Mutating a minibinder against a Caudoviricetes coil containing protein

The target is a coil containing protein from unclassified Caudoviricetes.

Target sequence: MQTTTWQQFYKSFLQVLETTPSYRLGQHFMNMFIYDTSEFTCDEVCKGLWNKTGDQAFTQCFEVINKYQWDVENLPLVNRSK

Starting binder sequence: NYLEEFIEILEKKGESAEKIEKEFKEIIELAKKLAKKGNKEAKAIVLFGEALISYFKIKGYEGKKFLSFEEVKKDPKARKKLEKLLKEYKELQ

Structure prediction before any mutation:
């Protein structure tokens, strides 16, 4: 299982933001870590996160991290190969 | 509040203040390029990172474990700088 750090998550967010200015922090978090990004079927803790930016996104990202008991130095990258 | 939560997580992991400062300086440099182009999310990251680094410098100066916000408020130098950064951050939101 591949992992990343919160710091690398920020770096990759800024790299995408360079070419896609409307990209959102909550969107990036779900793209990297959450298998089901659907507003209708995703985990309740992830509801609304896709569209959030700034403080609201940051706060909810840590609610997700806390619920899943994730380690910010070993955040589990989602595998979409299947 | 989420600044304190993030610091607490890093402290529990035993991360050094020096490593965190180095990593966030890199992030701030990347974000400044985008902030100059008017990107508000990037500017918010600059201000958050600079507030975080200010907090770590206070810790390094006193040679103690991470200080609570109550303890930081008692140091006039640290309080003034941190308050300025947090005010600018809030105005962006």
């Amino acid at each position: 299982m591949q992992t990343t750090t919160w710091q690398q998550f920020y770096k990759s967010f800024l790299q995408v933001l360079e070419t896609t200015p409307s990209y959102r922090l909550g969107q990036h978090f779900m793209n990297m870590f959450i298998y089901d990004t659907s507003e209708f079927t995703c985990d309740e803790v992830c509801k609304g996160l896709w569209n959030k930016t700034g403080d609201q996104a940051f706060t909810q990202c840590f609610e997700v991290i806390n619920k899943y008991q994730w380690d910010v130095e070993n955040l589990p990258l989602v595998n979409r190969s299947k | 509040n989420y600044l304190e939560e993030f610091i607490e997580i890093l402290e529990k992991k035993g991360e050094s203040a020096e490593k965190i400062e180095k990593e966030f300086k890199e992030i701030i440099e990347l974000a400044k390029k985008l902030a100059k182009k008017g990107n508000k999310e990037a500017k918010a990251i600059v201000l958050f990172g600079e507030a975080l680094i200010s907090y770590f410098k206070i810790k390094g100066y006193e040679g103690k474990k991470f200080l609570s916000f109550e303890e930081v408020k008692k140091d006039p130098k640290a309080r003034k700088k941190l308050e300025k950064l947090l005010k600018e951050y809030k105005e962006l939101q």

All structures and outcomes here are computed, so a prediction rather than an experiment decides how each mutant fares.

1. F6V, made in the starting design as the first baseline, gives much lower predicted affinity. In the binder's first helix, F6 rests against the target's W6 and F62. With valine there, the binder can no longer be placed reliably on the target. A short, branched side chain probably cannot fill the space that a phenyl ring occupies beside these aromatic residues.

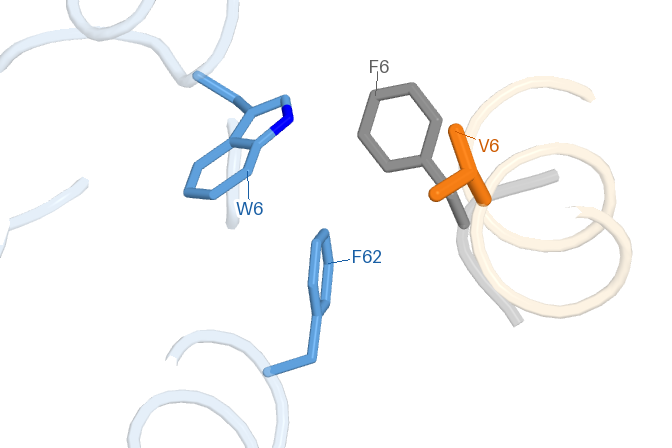
F6V, with the old side chain in gray, the new one in orange and target residues W6 and F62 in blue. Here and below, any dashes link polar atoms that lie close in one sampled model; the text counts only contacts that most of the models share.

2. F6Y and A31L together also lower predicted affinity sharply. Tyrosine adds a hydroxyl to the ring that meets target W6 and F62, while leucine enlarges a helix 2 alanine lying against target L14. No dependable complex emerges. Burying a polar group or crowding a close contact could each be responsible, and the pair does not distinguish them.

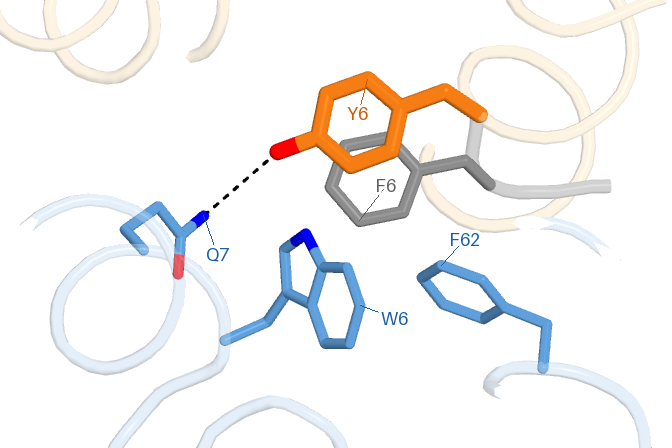
F6Y beside target W6, Q7 and F62.

3. With F48Y, predicted affinity is far lower. The binder's F48, in helix 3, lies against target F58, and the mutant's position on the target is uncertain. Since the only addition is a hydroxyl, the site may lack either the room or the hydrogen-bonding partner that this group needs.

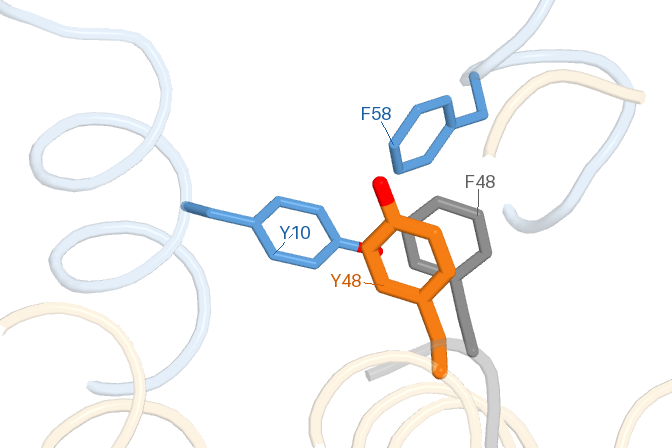
F48Y with target Y10 and F58.

4. F48D brings a steep fall in predicted affinity. Aspartate replaces the ring that touched target F58 with a small, charged group that is costly to take out of water, and the binding mode becomes unclear. Read alongside F48Y, this suggests that the position needs a fully nonpolar side chain.

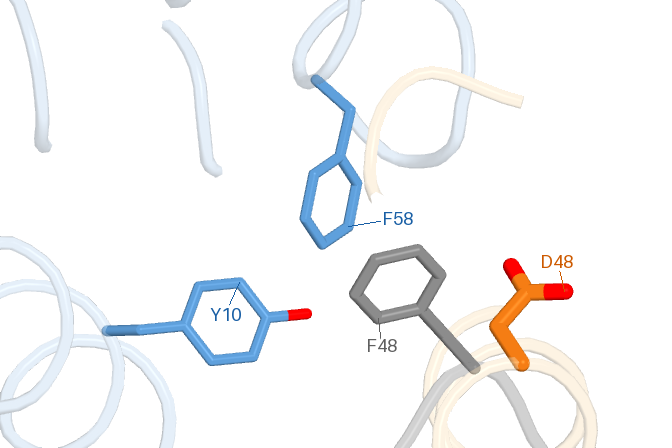
F48D with target Y10 and F58.

5. The K13Y and E15L mutant has lower predicted affinity. In the baseline, K13 in helix 1 forms a salt bridge with target D71, and both it and the loop residue E15 touch target E73. In the mutant the binder shifts, setting Y13 against target F62 and N66, and L15 against target F62 and V72. Binder F6 gains target F58 but loses W6, while binder Y2 and I9 also give up contacts. The new hydrophobic packing apparently does not repay the lost salt bridge and the disturbance to helix 1.

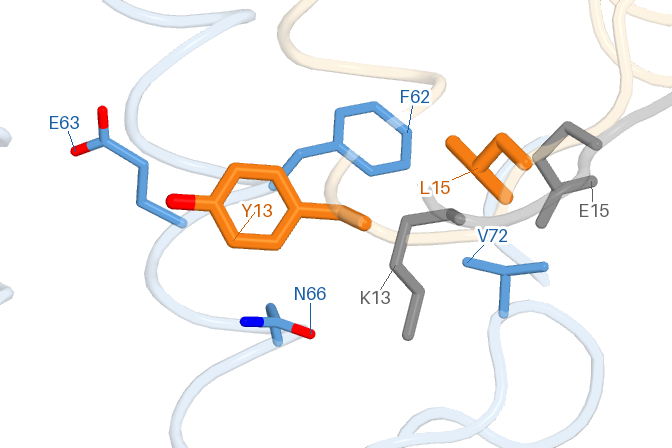
K13Y and E15L near target F62, E63, N66 and V72, with the old binder laid onto the new pose.

6. Combining I27L with E41I makes predicted affinity much lower. I27 in helix 2 contacts target Q7 and Y10, and E41 in helix 3 contacts target F13 and T53. One mutation moves a side-chain branch and the other removes a carboxylate. The modelled complex is too uncertain to show which matters more.

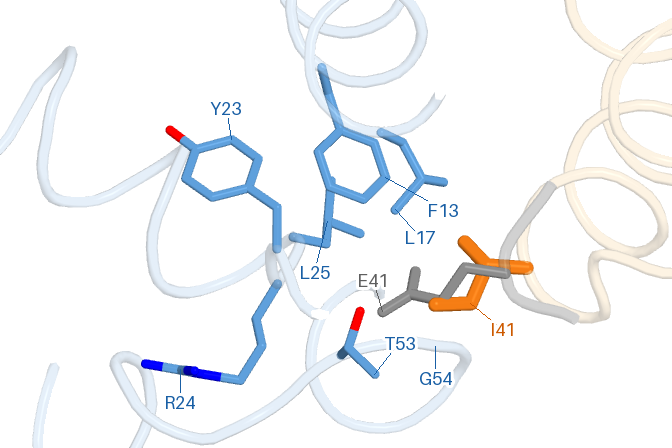
E41I among target F13, L17, Y23, R24, L25, T53 and G54.

7. F24I with I45Y leaves predicted affinity far below the baseline. Helix 2 loses an aromatic ring that touched target Q7 and Y10, while helix 3 gains one where I45 nestled among target Y10, F13 and L14. Tyrosine may be too large for that spot, although the lost ring could equally explain why the binder finds no convincing placement.

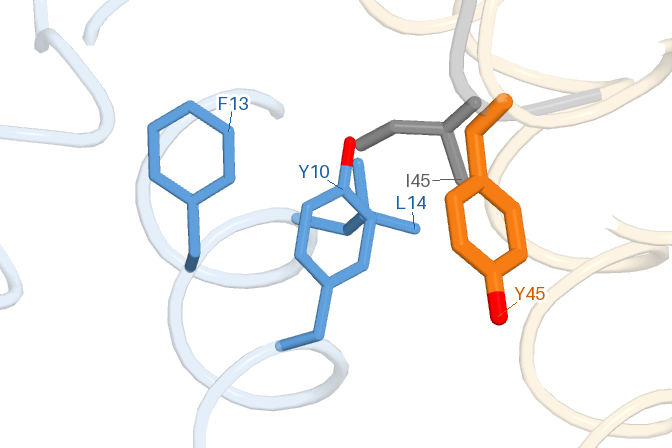
I45Y beside target Y10, F13 and L14.

8. I27V and Q93N raise predicted affinity. Valine keeps isoleucine's contacts with target Q7 and Y10 and also meets K11. At the binder's C terminus, asparagine touches target D55 as glutamine did. The smaller valine may let helix 2 seat better, even though binder E23 now approaches the like charge of target E73. Neither mutation can be credited alone, and both enter the new baseline.

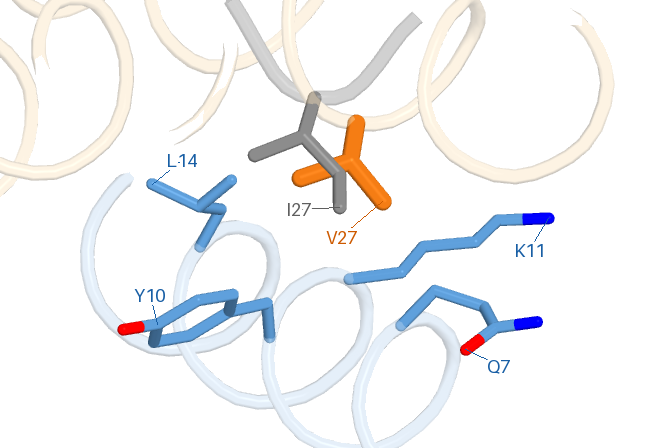
I27V with target Q7, Y10, K11 and L14.

9. A31D sends predicted affinity much lower. The methyl group of binder A31 sits against target L14, whereas the aspartate mutant has no well-defined bound arrangement. A larger, charged side chain probably fits poorly against leucine, which offers nothing to replace the water around a carboxylate.

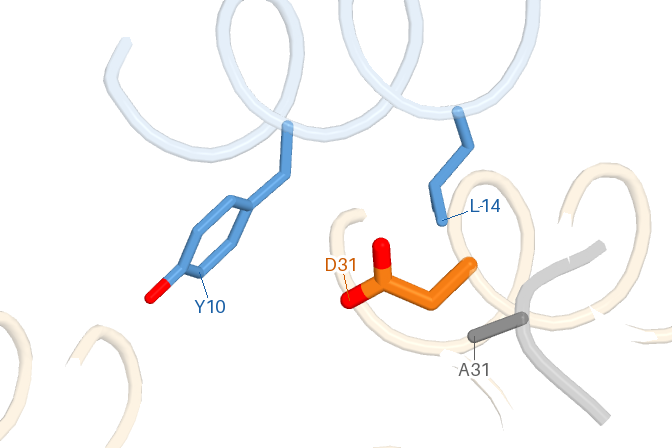
A31D near target Y10 and L14, with the mutant laid onto the earlier design's pose.

10. For F24Y, predicted affinity is higher, and the mutation is carried forward. The helix 2 ring touches target Q7 both before and after, so its own contacts do not explain the gain. Elsewhere, binder N93 acquires a hydrogen bond to the backbone of target D55. The same substitution is costly at binder position 48, which suggests that position 24 has more polar or more open surroundings.

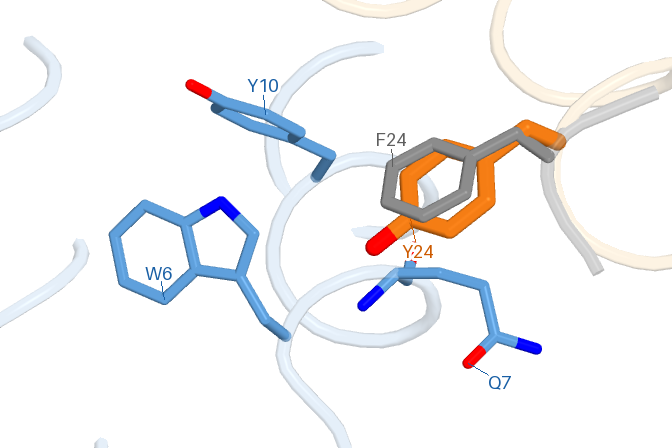
F24Y beside target W6, Q7 and Y10.

11. F6S greatly lowers predicted affinity. In the current baseline, binder F6 reaches target V72 as well as W6 and F62. Small, polar serine can cover little of that hydrophobic patch, which is the likely reason that, as with valine, no reliable complex is predicted.

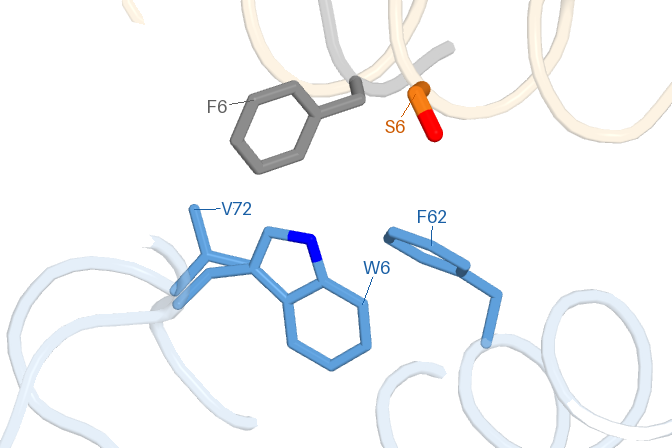
F6S with target W6, F62 and V72.

12. The triple mutant F6M, V27M and I45L comes out far lower in predicted affinity. It alters the binder's packing against target W6, F62 and V72 from helix 1, against Q7, Y10 and K11 from helix 2, and against Y10, F13 and L14 from helix 3. Every replacement is hydrophobic, yet the binder's placement becomes doubtful. Shape seems to matter at one or more of these sites.

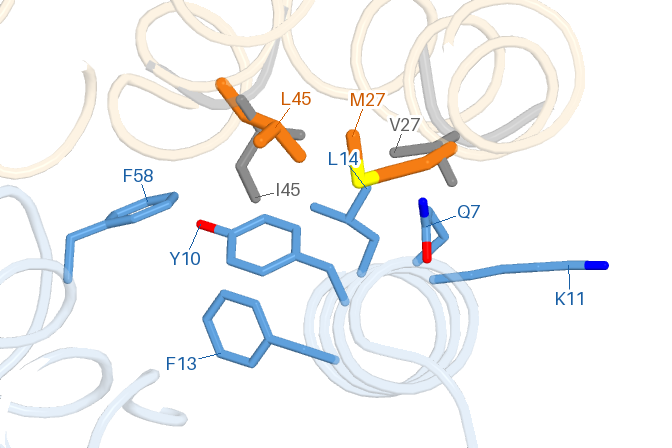
I45L and V27M among target Q7, Y10, K11, F13, L14 and F58.

13. With L10N and E41Y, predicted affinity drops a long way. Binder L10 only grazes target V72 and E73, though it may help hold helix 1 against the rest of the binder. E41 lies against target F13 and T53 and hydrogen bonds to the backbone of G54, an arrangement that a bulky tyrosine may be unable to copy. Without a trustworthy structure for the mutant, either explanation remains possible.

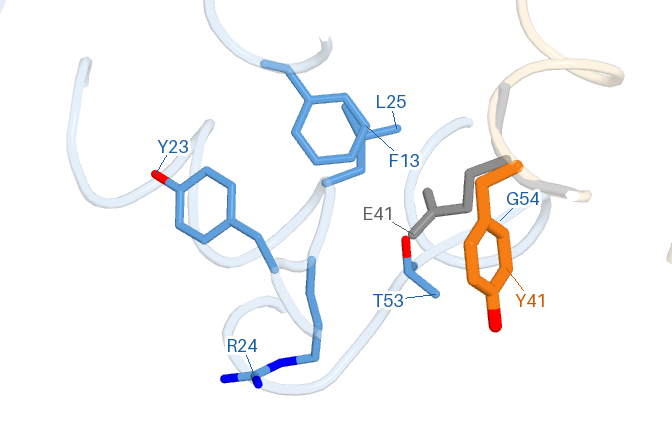
E41Y among target F13, Y23, R24, L25, T53 and G54.

14. Y2F, E15Q and E23F together yield much lower predicted affinity. In the baseline, Y2 in helix 1 covers target F58, T59 and F62, E15 sits near the negative charge of target E73, and E23 in helix 2 touches target Q7. Neutral glutamine should ease the repulsion, but any benefit is outweighed. The mutant's contacts cannot be established, so the cause is unresolved.

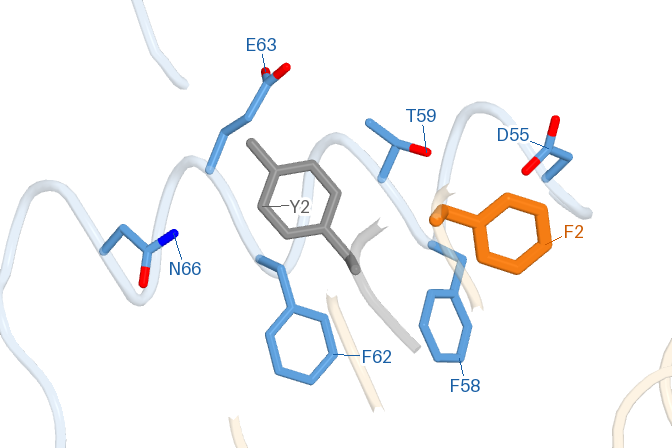
Y2F with target D55, F58, T59, F62, E63 and N66.

15. N1S, E15K and A44H give higher predicted affinity, and all three join the baseline. Lysine at loop position 15 turns the repulsion from target E73 into a salt bridge, while binder K19 loses its own bridge to that residue. In helix 3, where A44 made no lasting contact, histidine reaches target G54 and D55 and hydrogen bonds to the D55 backbone. Binder L30 also picks up target Q15 and E18, and binder N39 meets target L17. Position 1 stays out of the interface, so the charge reversal and the histidine are the likelier contributors, although neither is tested alone.

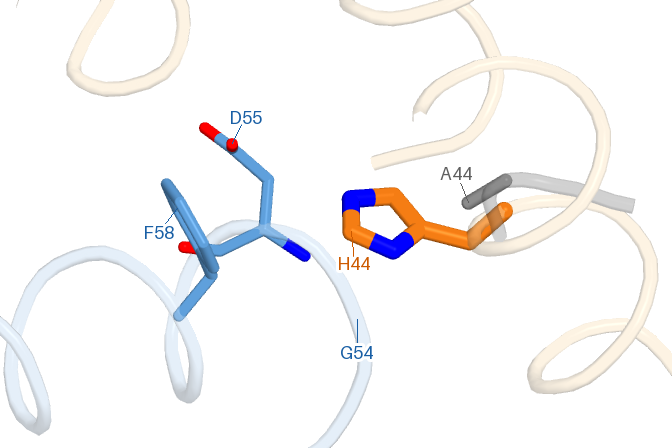
A44H beside target G54, D55 and F58.

16. K22E leaves predicted affinity essentially unchanged and is not kept. Neither side chain at this helix 2 position engages the target consistently, which probably explains why a charge reversal is tolerated. Binder L30 loses contact with target Q15 and E18, and binder Y89 with target D55, at no evident cost.

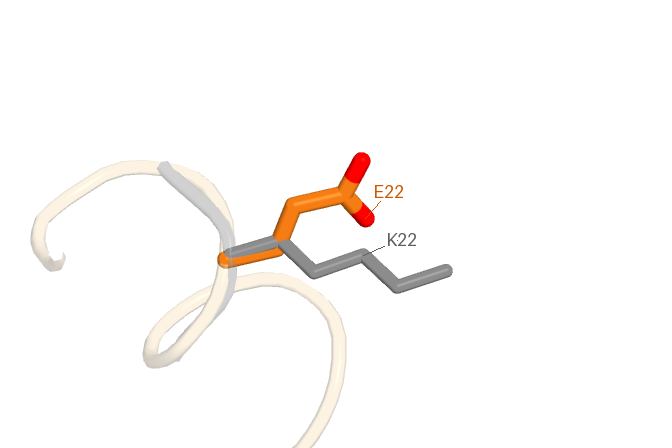
K22E, with no target residue close enough to be drawn.

17. The combination of K15R, Y24N and L30A lowers predicted affinity. Arginine preserves the salt bridge to target E73 and also rests against that residue. In helix 2, however, N24 hardly reaches target Q7, and A30 only brushes target L14, where leucine spanned L14, Q15 and E18. The loss plausibly comes from shortening these two side chains.

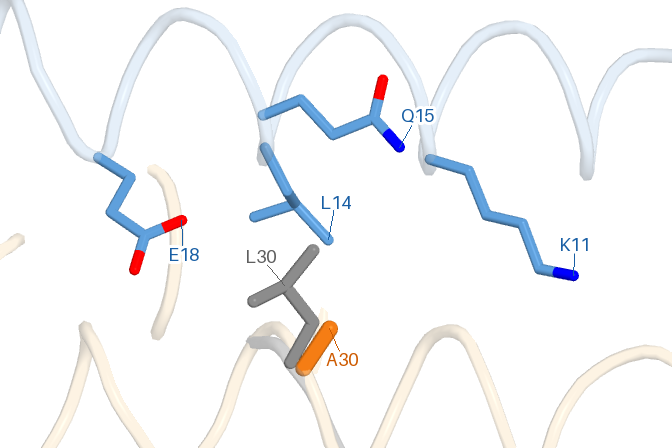
L30A with target K11, L14, Q15 and E18.

18. After K65P, predicted affinity is about the same, so the baseline keeps its lysine. The position lies in a binder loop and has no persistent contact with the target in either form. Proline restricts the backbone, but this loop appears to accommodate it.

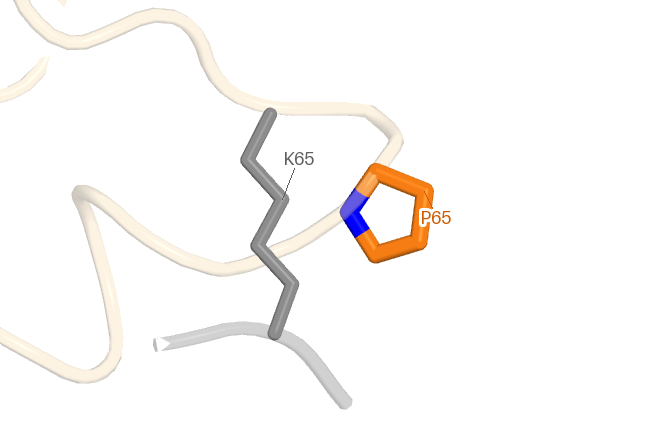
K65P, with the old binder laid onto the new pose and no target residue near enough to be drawn.

19. E23N, V27F and N39M result in far lower predicted affinity. N23 keeps the contact with target Q7 and sheds the repulsion from target E73. F27 adds target L14 to Q7, Y10 and K11, and M39, in a loop, adds target P21 to L17. Binder L30 loses target E18, but that also happens harmlessly with K22E, so the contacts do not explain the drop. The large ring at position 27 may keep helix 2 from seating well. Touching more residues does not ensure a better fit.

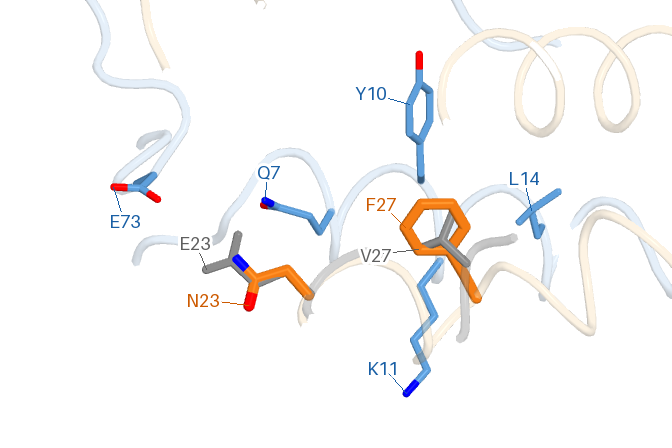
V27F and E23N with target Q7, Y10, K11, L14 and E73.

The best design is mutant 15, which carries N1S, E15K, F24Y, I27V, A44H and Q93N. Its predicted affinity is much higher than that of the starting design, and its interface is modelled with confidence.

Final binder sequence: SYLEEFIEILEKKGKSAEKIEKEYKEVIELAKKLAKKGNKEAKHIVLFGEALISYFKIKGYEGKKFLSFEEVKKDPKARKKLEKLLKEYKELN

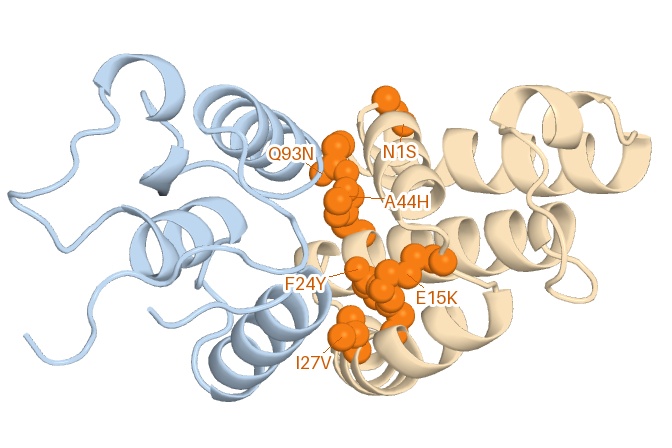
The whole final complex, with the target in pale blue, the binder in pale orange and the side chains that differ from the start as orange spheres.

Against this target, the predictions favor a closely fitted hydrophobic center. Binder F6 meets target W6, F62 and V72, and binder F48 meets target W6, Y10 and F58. Phenylalanine is preferred at both, and at position 48 even an added hydroxyl is costly. Small, nonpolar A31 suits target L14. The best design also keeps I45 against target Y10, F13 and L14, and L30 along target L14, Q15 and E18, with a compact valine at position 27, although these three positions are varied only in combinations.

Around that center, the predictions favor side chains with polar groups. Tyrosine at binder position 24, beside target Q7, is the one gain traced to a single mutation. With less direct support, lysines at 13 and 15 complement the acidic target residues D71 and E73, while binder E41 and H44 hydrogen bond to the target backbone around G54 and D55. Binder positions 22 and 65 tolerate the changes tried but gain nothing from them. The changes to avoid are shrinking F6, putting a negative charge at 31 or 48 and, more tentatively, placing bulky rings at 27 or 45, shortening 24 and 30, or making 13 and 15 hydrophobic.